The target was an SGNH hydrolase-type esterase domain-containing protein from Flavobacteriaceae.

Target sequence: MRTPLFLAICFILMSCSSGKNTFSDSNNPKPSIESKPAFHYLALGDSYTVGESVPNDQSFPAQLKDSLQTSLNTSIALEIIAVTGWRTDNLQNALESGTKRASYDLVTLLIGVNNQFQNRPFDQYEKEFPELLERAIVLANGSPKNVLVVSIPDYAFTPFGQNRDVEKISNEIDVYNEFAATVAKDNGVPFVYITDITRKGLEDPSLVANDVLHPSKKAYNEFAKRIYPLVFPLFK

Starting nanobody (VHH) sequence, numbered sequentially: QVQLVESGGGLVQVGGSLRLSCVVSGSVDSILAIGWYRQAPGKRREMVADIVRDGYPDYAGSVKGRFTISRDNAKKTSYLQMNNVKPEDTGVYYCRLIYKGDYWGQGTQVTVSS

Predicted starting complex, target first:
Amino acid sequence: MRTPLFLAICFILMSCSSGKNTFSDSNNPKPSIESKPAFHYLALGDSYTVGESVPNDQSFPAQLKDSLQTSLNTSIALEIIAVTGWRTDNLQNALESGTKRASYDLVTLLIGVNNQFQNRPFDQYEKEFPELLERAIVLANGSPKNVLVVSIPDYAFTPFGQNRDVEKISNEIDVYNEFAATVAKDNGVPFVYITDITRKGLEDPSLVANDVLHPSKKAYNEFAKRIYPLVFPLFK
Amino acid sequence: QVQLVESGGGLVQVGGSLRLSCVVSGSVDSILAIGWYRQAPGKRREMVADIVRDGYPDYAGSVKGRFTISRDNAKKTSYLQMNNVKPEDTGVYYCRLIYKGDYWGQGTQVTVSS
Repeated sequence: MRTPLFLAICFILMSCSSGKNTFSDSNNPKPSIESKPAFHYLALGDSYTVGESVPNDQSFPAQLKDSLQTSLNTSIALEIIAVTGWRTDNLQNALESGTKRASYDLVTLLIGVNNQFQNRPFDQYEKEFPELLERAIVLANGSPKNVLVVSIPDYAFTPFGQNRDVEKISNEIDVYNEFAATVAKDNGVPFVYITDITRKGLEDPSLVANDVLHPSKKAYNEFAKRIYPLVFPLFK
Repeated sequence: QVQLVESGGGLVQVGGSLRLSCVVSGSVDSILAIGWYRQAPGKRREMVADIVRDGYPDYAGSVKGRFTISRDNAKKTSYLQMNNVKPEDTGVYYCRLIYKGDYWGQGTQVTVSS
């Protein structure tokens, strides 16, 4: 809808013919603030967050951002602090170096598979994961509901993992996830389980990337689809 | 193109030692995992030892305390030091690399004789 004006006036001098003011002009022209996204999303993790072996725009945080932007007709700036192979201590050290912003509208935390994968003692995770969760809550402007903990994958269900002790891997992944879920619950933080998706990697090889270890872009789409309804309310 | 070449296999007496080497050739800028696997006659290929990134070495229970995996990142080489070998250590030993794909070497035979 529309409103005026101005000039109508007069430019009208030449434009005149049947003057019932159509024109024109006055709807709500608003200045564009194209350099300021409406929302900010911080994704914390490792290879399963940065999207090792898939294109950068096909990681689960990138796919989630795109889906939210499209559905809500809004803009989201995504910052990823994640590097392949990172354990809880690596992510802690990176966060001590800082983030681009003091606070974010959503923070996702997916970390710990490399603690298990690199044969680190579970006591390290027991200490460091709660510290990371506290840091994530601070980065979510003190709001636990704006943090989402994502379960760690089970790589036993990949060609890489099948030559290792598959029962040990899966059992330890469950122990890590049960602990993370308990810590998340105790802090009022939602937890989303995606480990079941990764456990389909042998019966559906299209869920595993060409490195025979990490999820494919299809698997990351399934992560994003599962996460989407849990975080959608934060962006309305 | 990434290739893995194992060497150092051969015949060794029970209680003796061997050192296996695996050289990675090709353009490799960051290795996710490198390890050693073996296949005994009539058995499936099993993990012997590996190192994932800068983590701690992991070993199969049957070789723990006797075998040591190491790597030299500058030479793109992994070593498996096999000490106090036993007849059950006989098999083909494969180097495995995870780097934007799953790569295996051709294998090197280790035979433990009494």

All structures and outcomes described here were computed predictions, and none was measured in an assay.

The first step was Gly55Ile+Ile98Leu. In the binder's CDR2, Gly55 had grazed target Arg87 and Gln118, while Ile98 in CDR3 had rested against target Phe160. Predicted binding placed the variant below the starting design, which was retained. No reliable pose emerged. Added bulk at position 55 or altered branching beside the aromatic ring could have spoiled the fit.

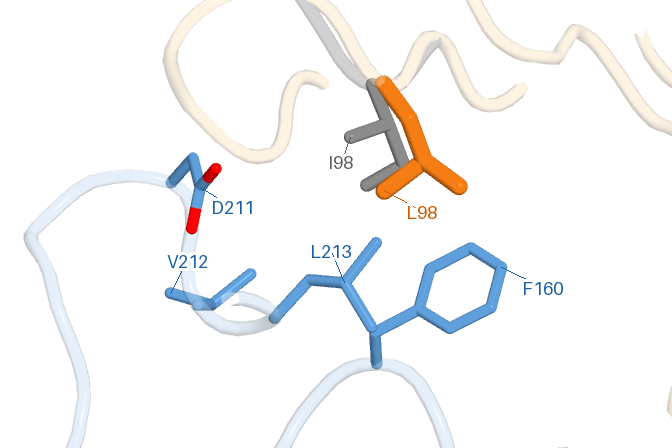
Ile98Leu is overlaid on the earlier pose near target Phe160 and Val212, with the old side chain gray, the new one orange and target residues blue. Throughout, dashed lines are the polar contacts of just the one model drawn; only those that persist from model to model count as bonds in the text.

The next step was Ser30Asn+Arg53Gly. Ser30 in CDR1 had made no lasting contact, whereas Arg53 in CDR2 had hydrogen-bonded to the backbone of target Thr84 and lain against target Gly85. The variant was predicted to gain affinity, and both replacements were carried forward. Asn30 remained free, Gly53 only brushed target Gln118, and binder Asp58 lost its packing against target Asn119. These contacts did not explain the gain, although removing a positive charge from a loop near target Arg87 may have helped.

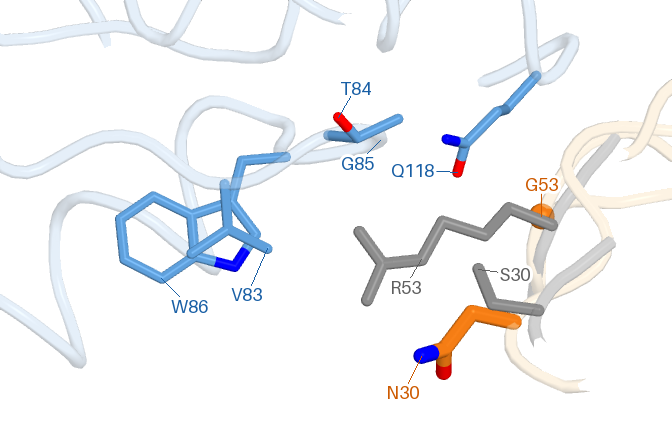
Ser30Asn+Arg53Gly is shown with target Thr84, Gly85 and Gln118.

Gly101Asn changed a CDR3 glycine that had lightly touched target Asp211. In the model, it strongly disfavored binding compared with the best design so far and was discarded. The complex could not be placed with confidence. Asparagine may have altered the shape of the loop, though no contact established this.

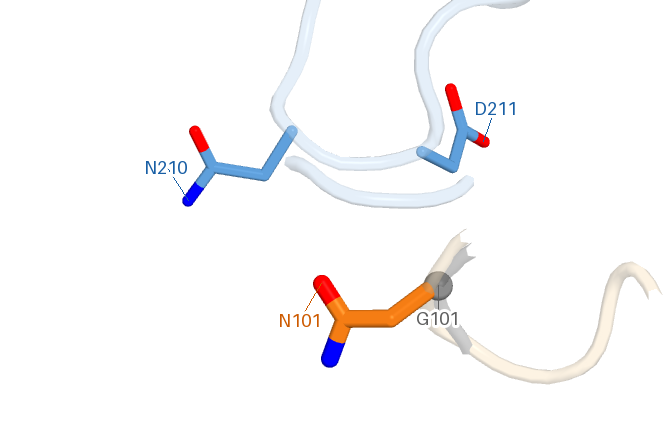
Gly101Asn is shown with target Asn210 and Asp211.

Gly55Asp changed the CDR2 glycine that now skimmed target Gln118 and Arg120. Relative to the best design so far, it weakened the predicted association and was dropped. There was no dependable pose. An acid might have paired with the nearby arginine, so the loss suggested that glycine's small size or backbone freedom mattered more than charge.

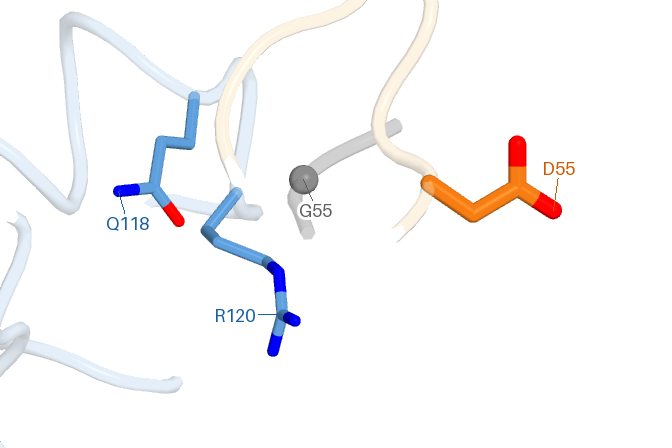
Gly55Asp is overlaid on the earlier pose beside target Gln118 and Arg120.

In Asp54Ser+Gly101Arg, the CDR2 aspartate had formed a salt bridge with target Arg87, and the CDR3 glycine had grazed target Asp211. The computed outcome was strongly negative for binding against the best design so far, and neither replacement was kept. The binder's placement was uncertain. Serine could not preserve an ion pair and arginine added a long, charged side chain, so either could have contributed.

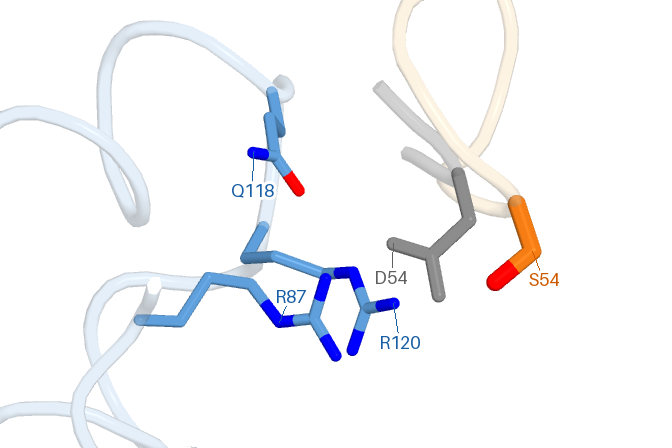
Asp54Ser is overlaid on the earlier pose near target Arg87, Gln118 and Arg120.

Asp50Thr+Arg96Lys followed. Asp50 in CDR2 had formed a salt bridge with target Arg164, while Arg96 in CDR3 had lain against target Phe160 and hydrogen-bonded to target Asn163. Prediction placed the pair far below the best design so far, and it was set aside. No reliable pose was obtained. Threonine lacks the acid's charge, and lysine lacks the flat guanidinium group that lets arginine stack and donate hydrogen bonds together; both were plausible costs.

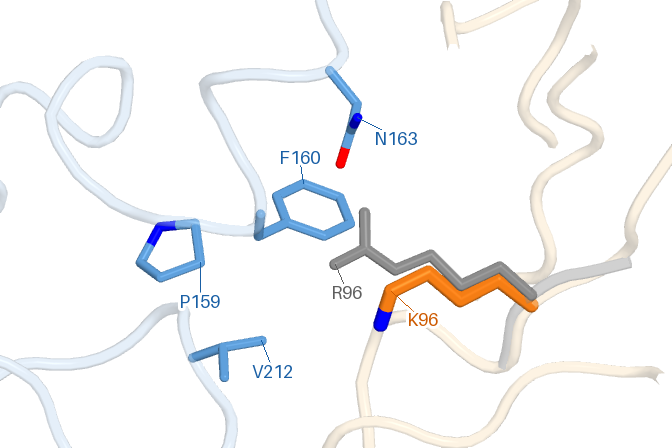
Arg96Lys is overlaid on the earlier pose near target Phe160 and Asn163.

Ala33Ser added a hydroxyl to a CDR1 residue in marginal contact with target Phe160. The variant was predicted to gain substantial affinity and became the best design so far. Ser33 itself held no steady contact. Elsewhere, framework Tyr37 gained a hydrogen bond to target Arg164, binder Asp54 gained a backbone hydrogen bond to target Arg120, and binder Tyr56 settled against target Pro121. The benefit therefore seemed indirect, perhaps arising from a small adjustment in how the binder sat.

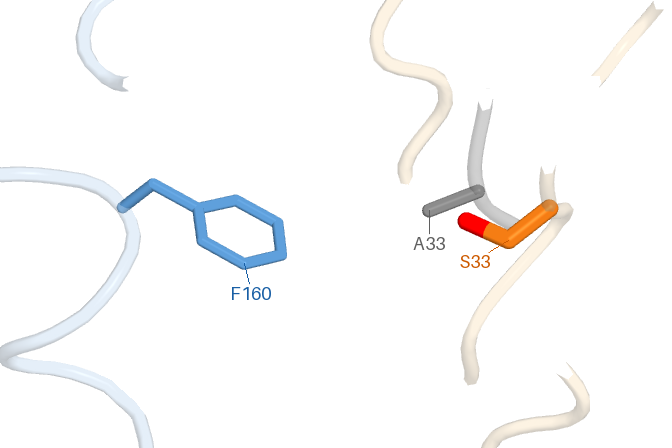
Ala33Ser is shown with target Phe160.

Tyr56Phe removed the hydroxyl from a CDR2 residue that had packed against target Arg120 and Pro121 and shared a main-chain hydrogen bond with target Gln118. Its influence on predicted binding was about neutral, and the best design so far kept tyrosine. Phe56 preserved the hydrogen bond and the proline contact, though not the packing against the arginine. The hydroxyl thus appeared dispensable.

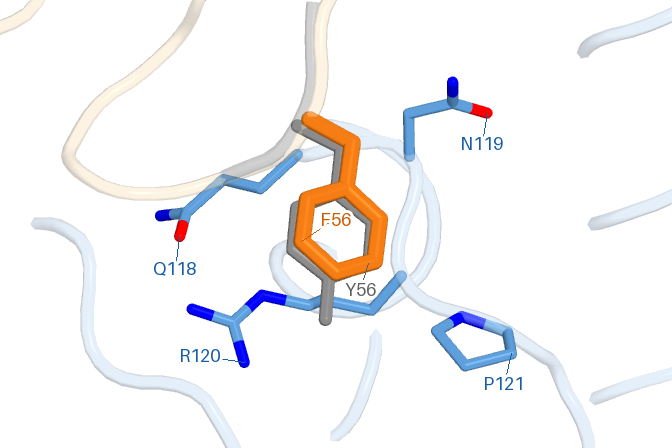
Tyr56Phe is shown with target Gln118, Arg120 and Pro121.

Asp29Ser+Tyr56Phe combined the same replacement with one at a CDR1 aspartate that had no stable target contact. The pair weakened the modelled association relative to the best design so far and was not adopted. Ser29 also made no stable contact, Phe56 retained the tyrosine's partners, and binder Leu32 gained packing against target Phe117. Because Tyr56Phe alone had been neutral, Asp29Ser was the likelier cause, but the contacts offered no explanation.

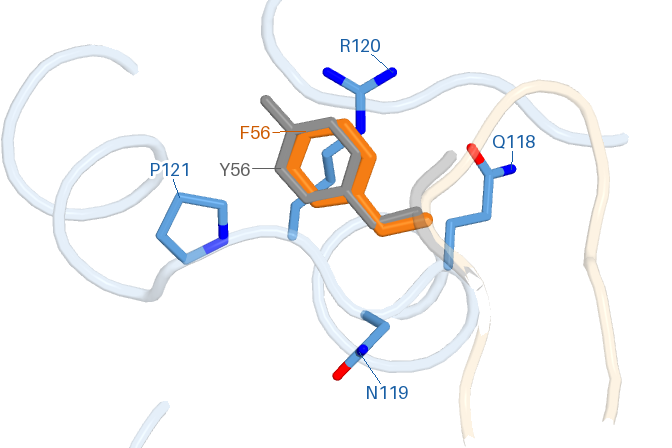
Tyr56Phe is shown in the paired variant with target Gln118, Asn119, Arg120 and Pro121.

Asp54Phe+Gly55Asp altered adjacent CDR2 residues. Asp54 had formed salt bridges with target Arg87 and Arg120, plus a backbone hydrogen bond to the latter, and Gly55 had brushed both arginines and target Gln118. Against the best design so far, the computed outcome was sharply negative, and the pair was discarded. Neither new residue engaged the target steadily.

Binder Tyr37 lost its hydrogen bond to target Arg164, and target Gln118 lost its packing with binder Val52 and its main-chain bond with binder Tyr56. New packing of binder Leu32, Met47 and Tyr56 against target His214, Asn163 and Gln118, respectively, evidently did not compensate. An acid moved one position along the loop seemed unable to take over the original ion pairs.

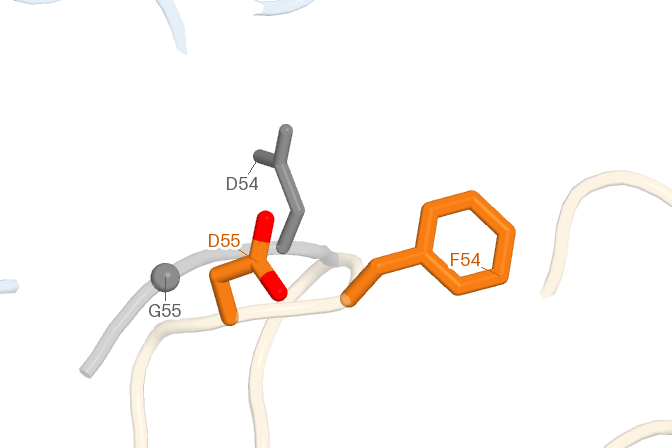
Asp54Phe+Gly55Asp is shown with the old binder overlaid on the new pose and no target residue near enough to draw.

Gly101Asn was then tried in the Ser33 background, where the glycine had lightly touched target Asn210 and Asp211. Predicted binding put it far below the best design so far, and glycine was retained. Asn101 made the same faint contacts, which left the loss unexplained; an effect on CDR3 conformation remained possible.

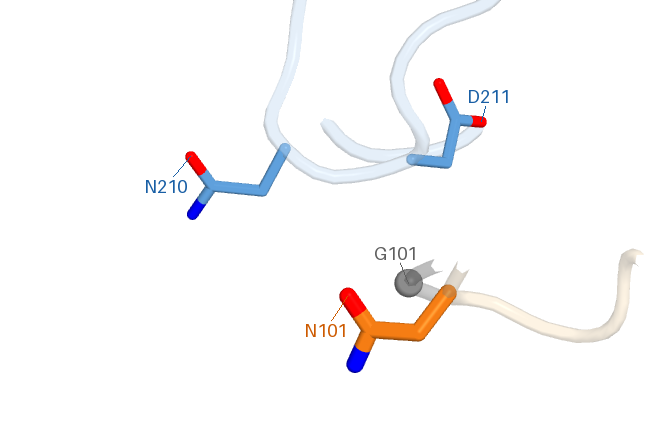
Gly101Asn is shown beside target Asn210 and Asp211.

Gly55Trp+Arg96Leu followed. Gly55 in CDR2 had skimmed target Arg87, Gln118 and Arg120, while Arg96 in CDR3 had lain against target Phe160 and hydrogen-bonded both to its backbone and to target Asn163. The variant was predicted to lose much affinity relative to the best design so far and was dropped. The model did not settle on a pose. Tryptophan may have crowded the loop, in keeping with the other variants lacking Gly55, and leucine's side chain could not supply the arginine's hydrogen bonds.

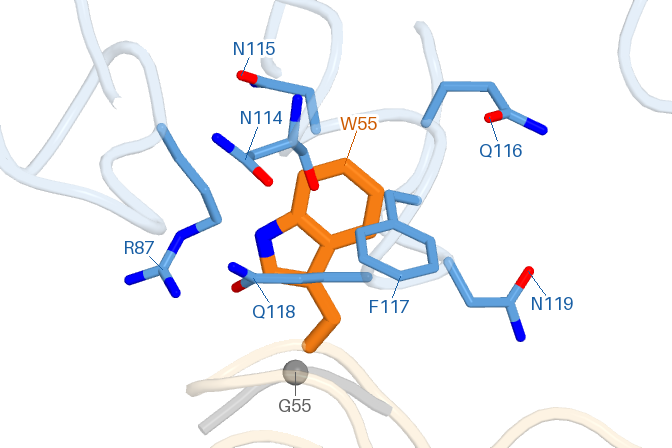
Gly55Trp is overlaid on the earlier pose near target Arg87, Phe117 and Gln118.

The next step was Leu32Tyr+Gly101Lys. Leu32 in CDR1 had grazed target Gly85, Phe117 and Gln118, and Gly101 in CDR3 had brushed target Asn210 and Asp211. The pair strongly disfavored predicted binding compared with the best design so far and was not kept. Neither new side chain found a lasting partner, and the lysine formed no salt bridge with target Asp211. These larger, more polar residues may have fitted poorly at the edge of the interface, but their effects were not separated.

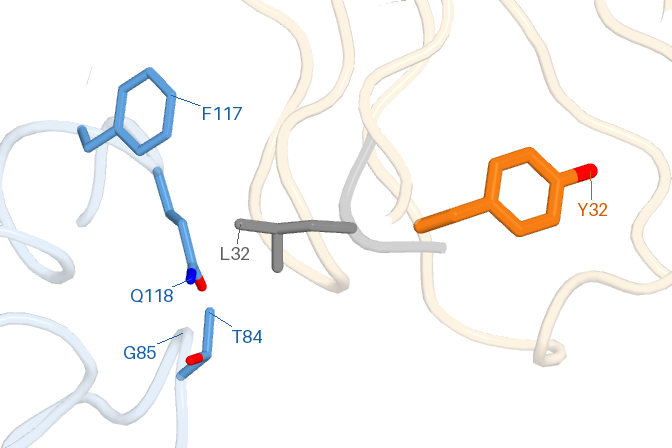
Leu32Tyr is shown with target Thr84, Gly85, Phe117 and Gln118.

Tyr56Phe+Pro57Leu changed two neighbors in CDR2. Tyr56 had rested against target Arg120 and Pro121 and shared a main-chain hydrogen bond with target Gln118, while the backbone of Pro57 had hydrogen-bonded to target Asn119. Relative to the best design so far, the pair strengthened the predicted association, and both replacements were carried forward. Phe56 now lay against target Phe117 and Gln118, and Leu57 had no lasting partner.

Binder Leu32 gained packing against target Asp211 and Leu213. Meanwhile, binder Val52 lost its packing with target Gln118, and binder Asp54 lost its salt bridge with target Arg87 and its backbone hydrogen bond to target Arg120. Since Tyr56Phe alone had been neutral, the gain appeared to need Pro57Leu, by itself or in combination. Removing the rigid proline may have let the binder reseat, trading polar contacts for packing.

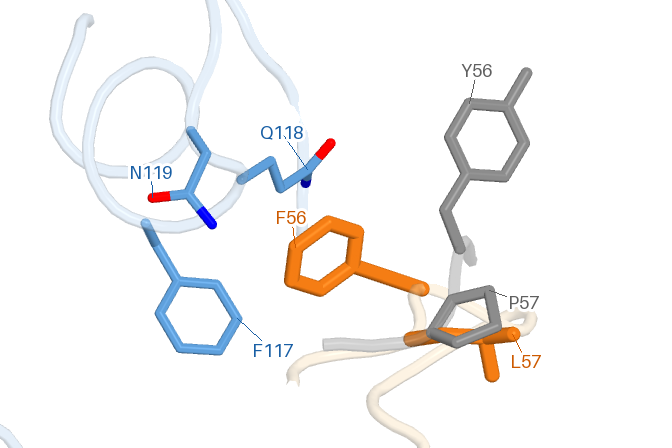
Tyr56Phe+Pro57Leu is shown with the old binder overlaid on the new pose near target Phe117, Gln118 and Asn119.

In Ser33Ile+Arg96Asp, the CDR1 serine had lightly touched target Phe160, and the CDR3 arginine had hydrogen-bonded to target Asn163. The computed outcome was strongly negative for binding, and the best design so far stood. No trustworthy pose was found. A short acid probably could not stand in for the long hydrogen-bond donor, and isoleucine may have been too large beside the target's aromatic ring.

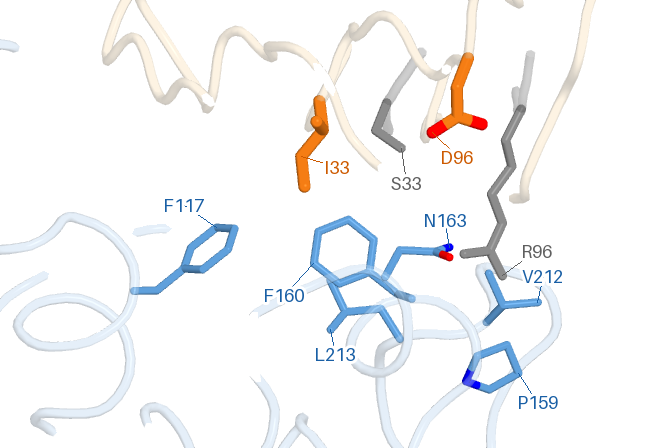
Ser33Ile+Arg96Asp is shown with target Phe117, Phe160 and Asn163.

Ile98Arg+Asp102Ile altered CDR3, where Ile98 had packed against target Phe160 and Asp211, and Asp102 against target Val212. Prediction placed the variant far below the best design so far, and it was set aside. Its position on the target was uncertain. A charged side chain beside target Phe160 may have cost more than any pairing with target Asp211 could repay, although the loss of the binder's aspartate could also have mattered.

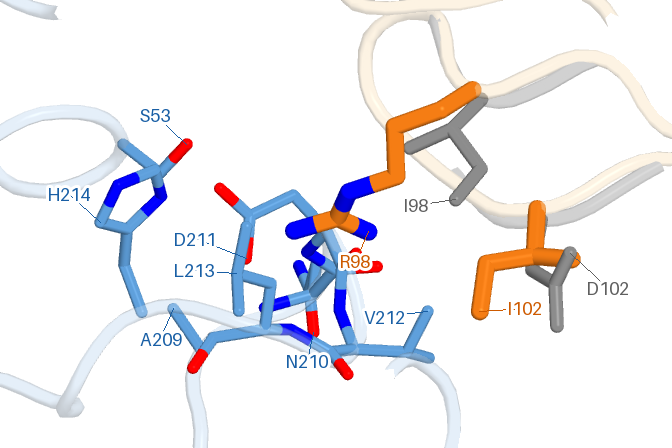
Ile98Arg+Asp102Ile is overlaid on the earlier pose near target Asp211, Val212 and Leu213.

Val52Leu+Gly101Val changed a CDR2 valine that had rested on target Phe117 and the CDR3 glycine that had skimmed target Asn210. The pair had a roughly neutral influence on predicted binding, and the best design so far was retained. Leu52 kept the contact with target Phe117, and Val101 packed against target Asn210. Position 101 therefore seemed to accept a compact nonpolar side chain, unless the two replacements had offset each other.

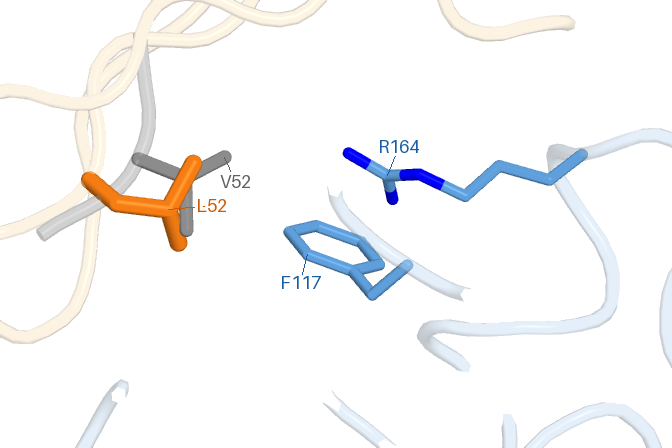
Val52Leu is shown with target Phe117 and Arg164.

The best design overall carried Ser30Asn+Ala33Ser+Arg53Gly+Tyr56Phe+Pro57Leu. It was predicted to bind far better than the starting nanobody, and its interface was modelled with confidence.

Final sequence: QVQLVESGGGLVQVGGSLRLSCVVSGSVDNILSIGWYRQAPGKRREMVADIVGDGFLDYAGSVKGRFTISRDNAKKTSYLQMNNVKPEDTGVYYCRLIYKGDYWGQGTQVTVSS

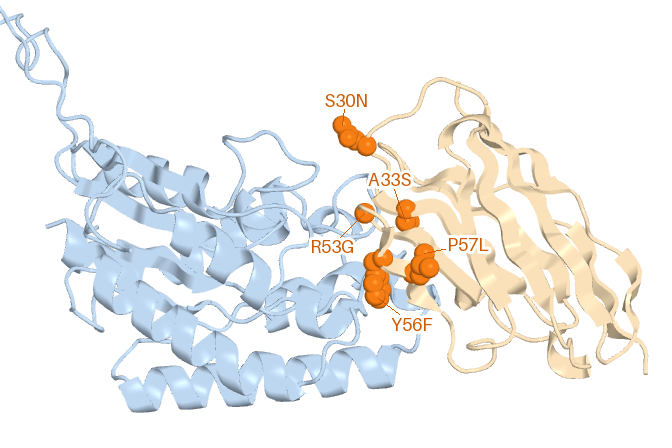
The whole final complex is shown with the target pale blue, the binder pale orange and the side chains that differ from the start as orange spheres.

Taken together, the predictions favored a binder with polar anchors around target Asn163 and Arg164. Acids at binder positions 50 and 58 paired with the arginine, binder Arg96 hydrogen-bonded to the asparagine, and framework Tyr37 engaged both. Framework Arg45 and Met47 added backbone hydrogen bonds to target Asn163. Mostly nonpolar side chains supplied the packing: binder Val52 and Phe56 against target Phe117, binder Ile98 against target Phe160 and Asp211, and binder Leu32 and Asp102 along the target loop from Asp211 to His214.

The predictions also favored small residues at binder positions 33 and 55, namely serine and glycine. Gly53 and Leu57 belonged to favorable pairs, but neither was tested alone. Asparagine at position 101 was strongly disfavored, as were pairs placing lysine or arginine there, whereas a pair containing valine was tolerated. Every variant that replaced binder Asp50, Asp54, Arg96 or Ile98 fared worse, always alongside a second replacement, so the predictions favored keeping these residues without establishing what each contributed.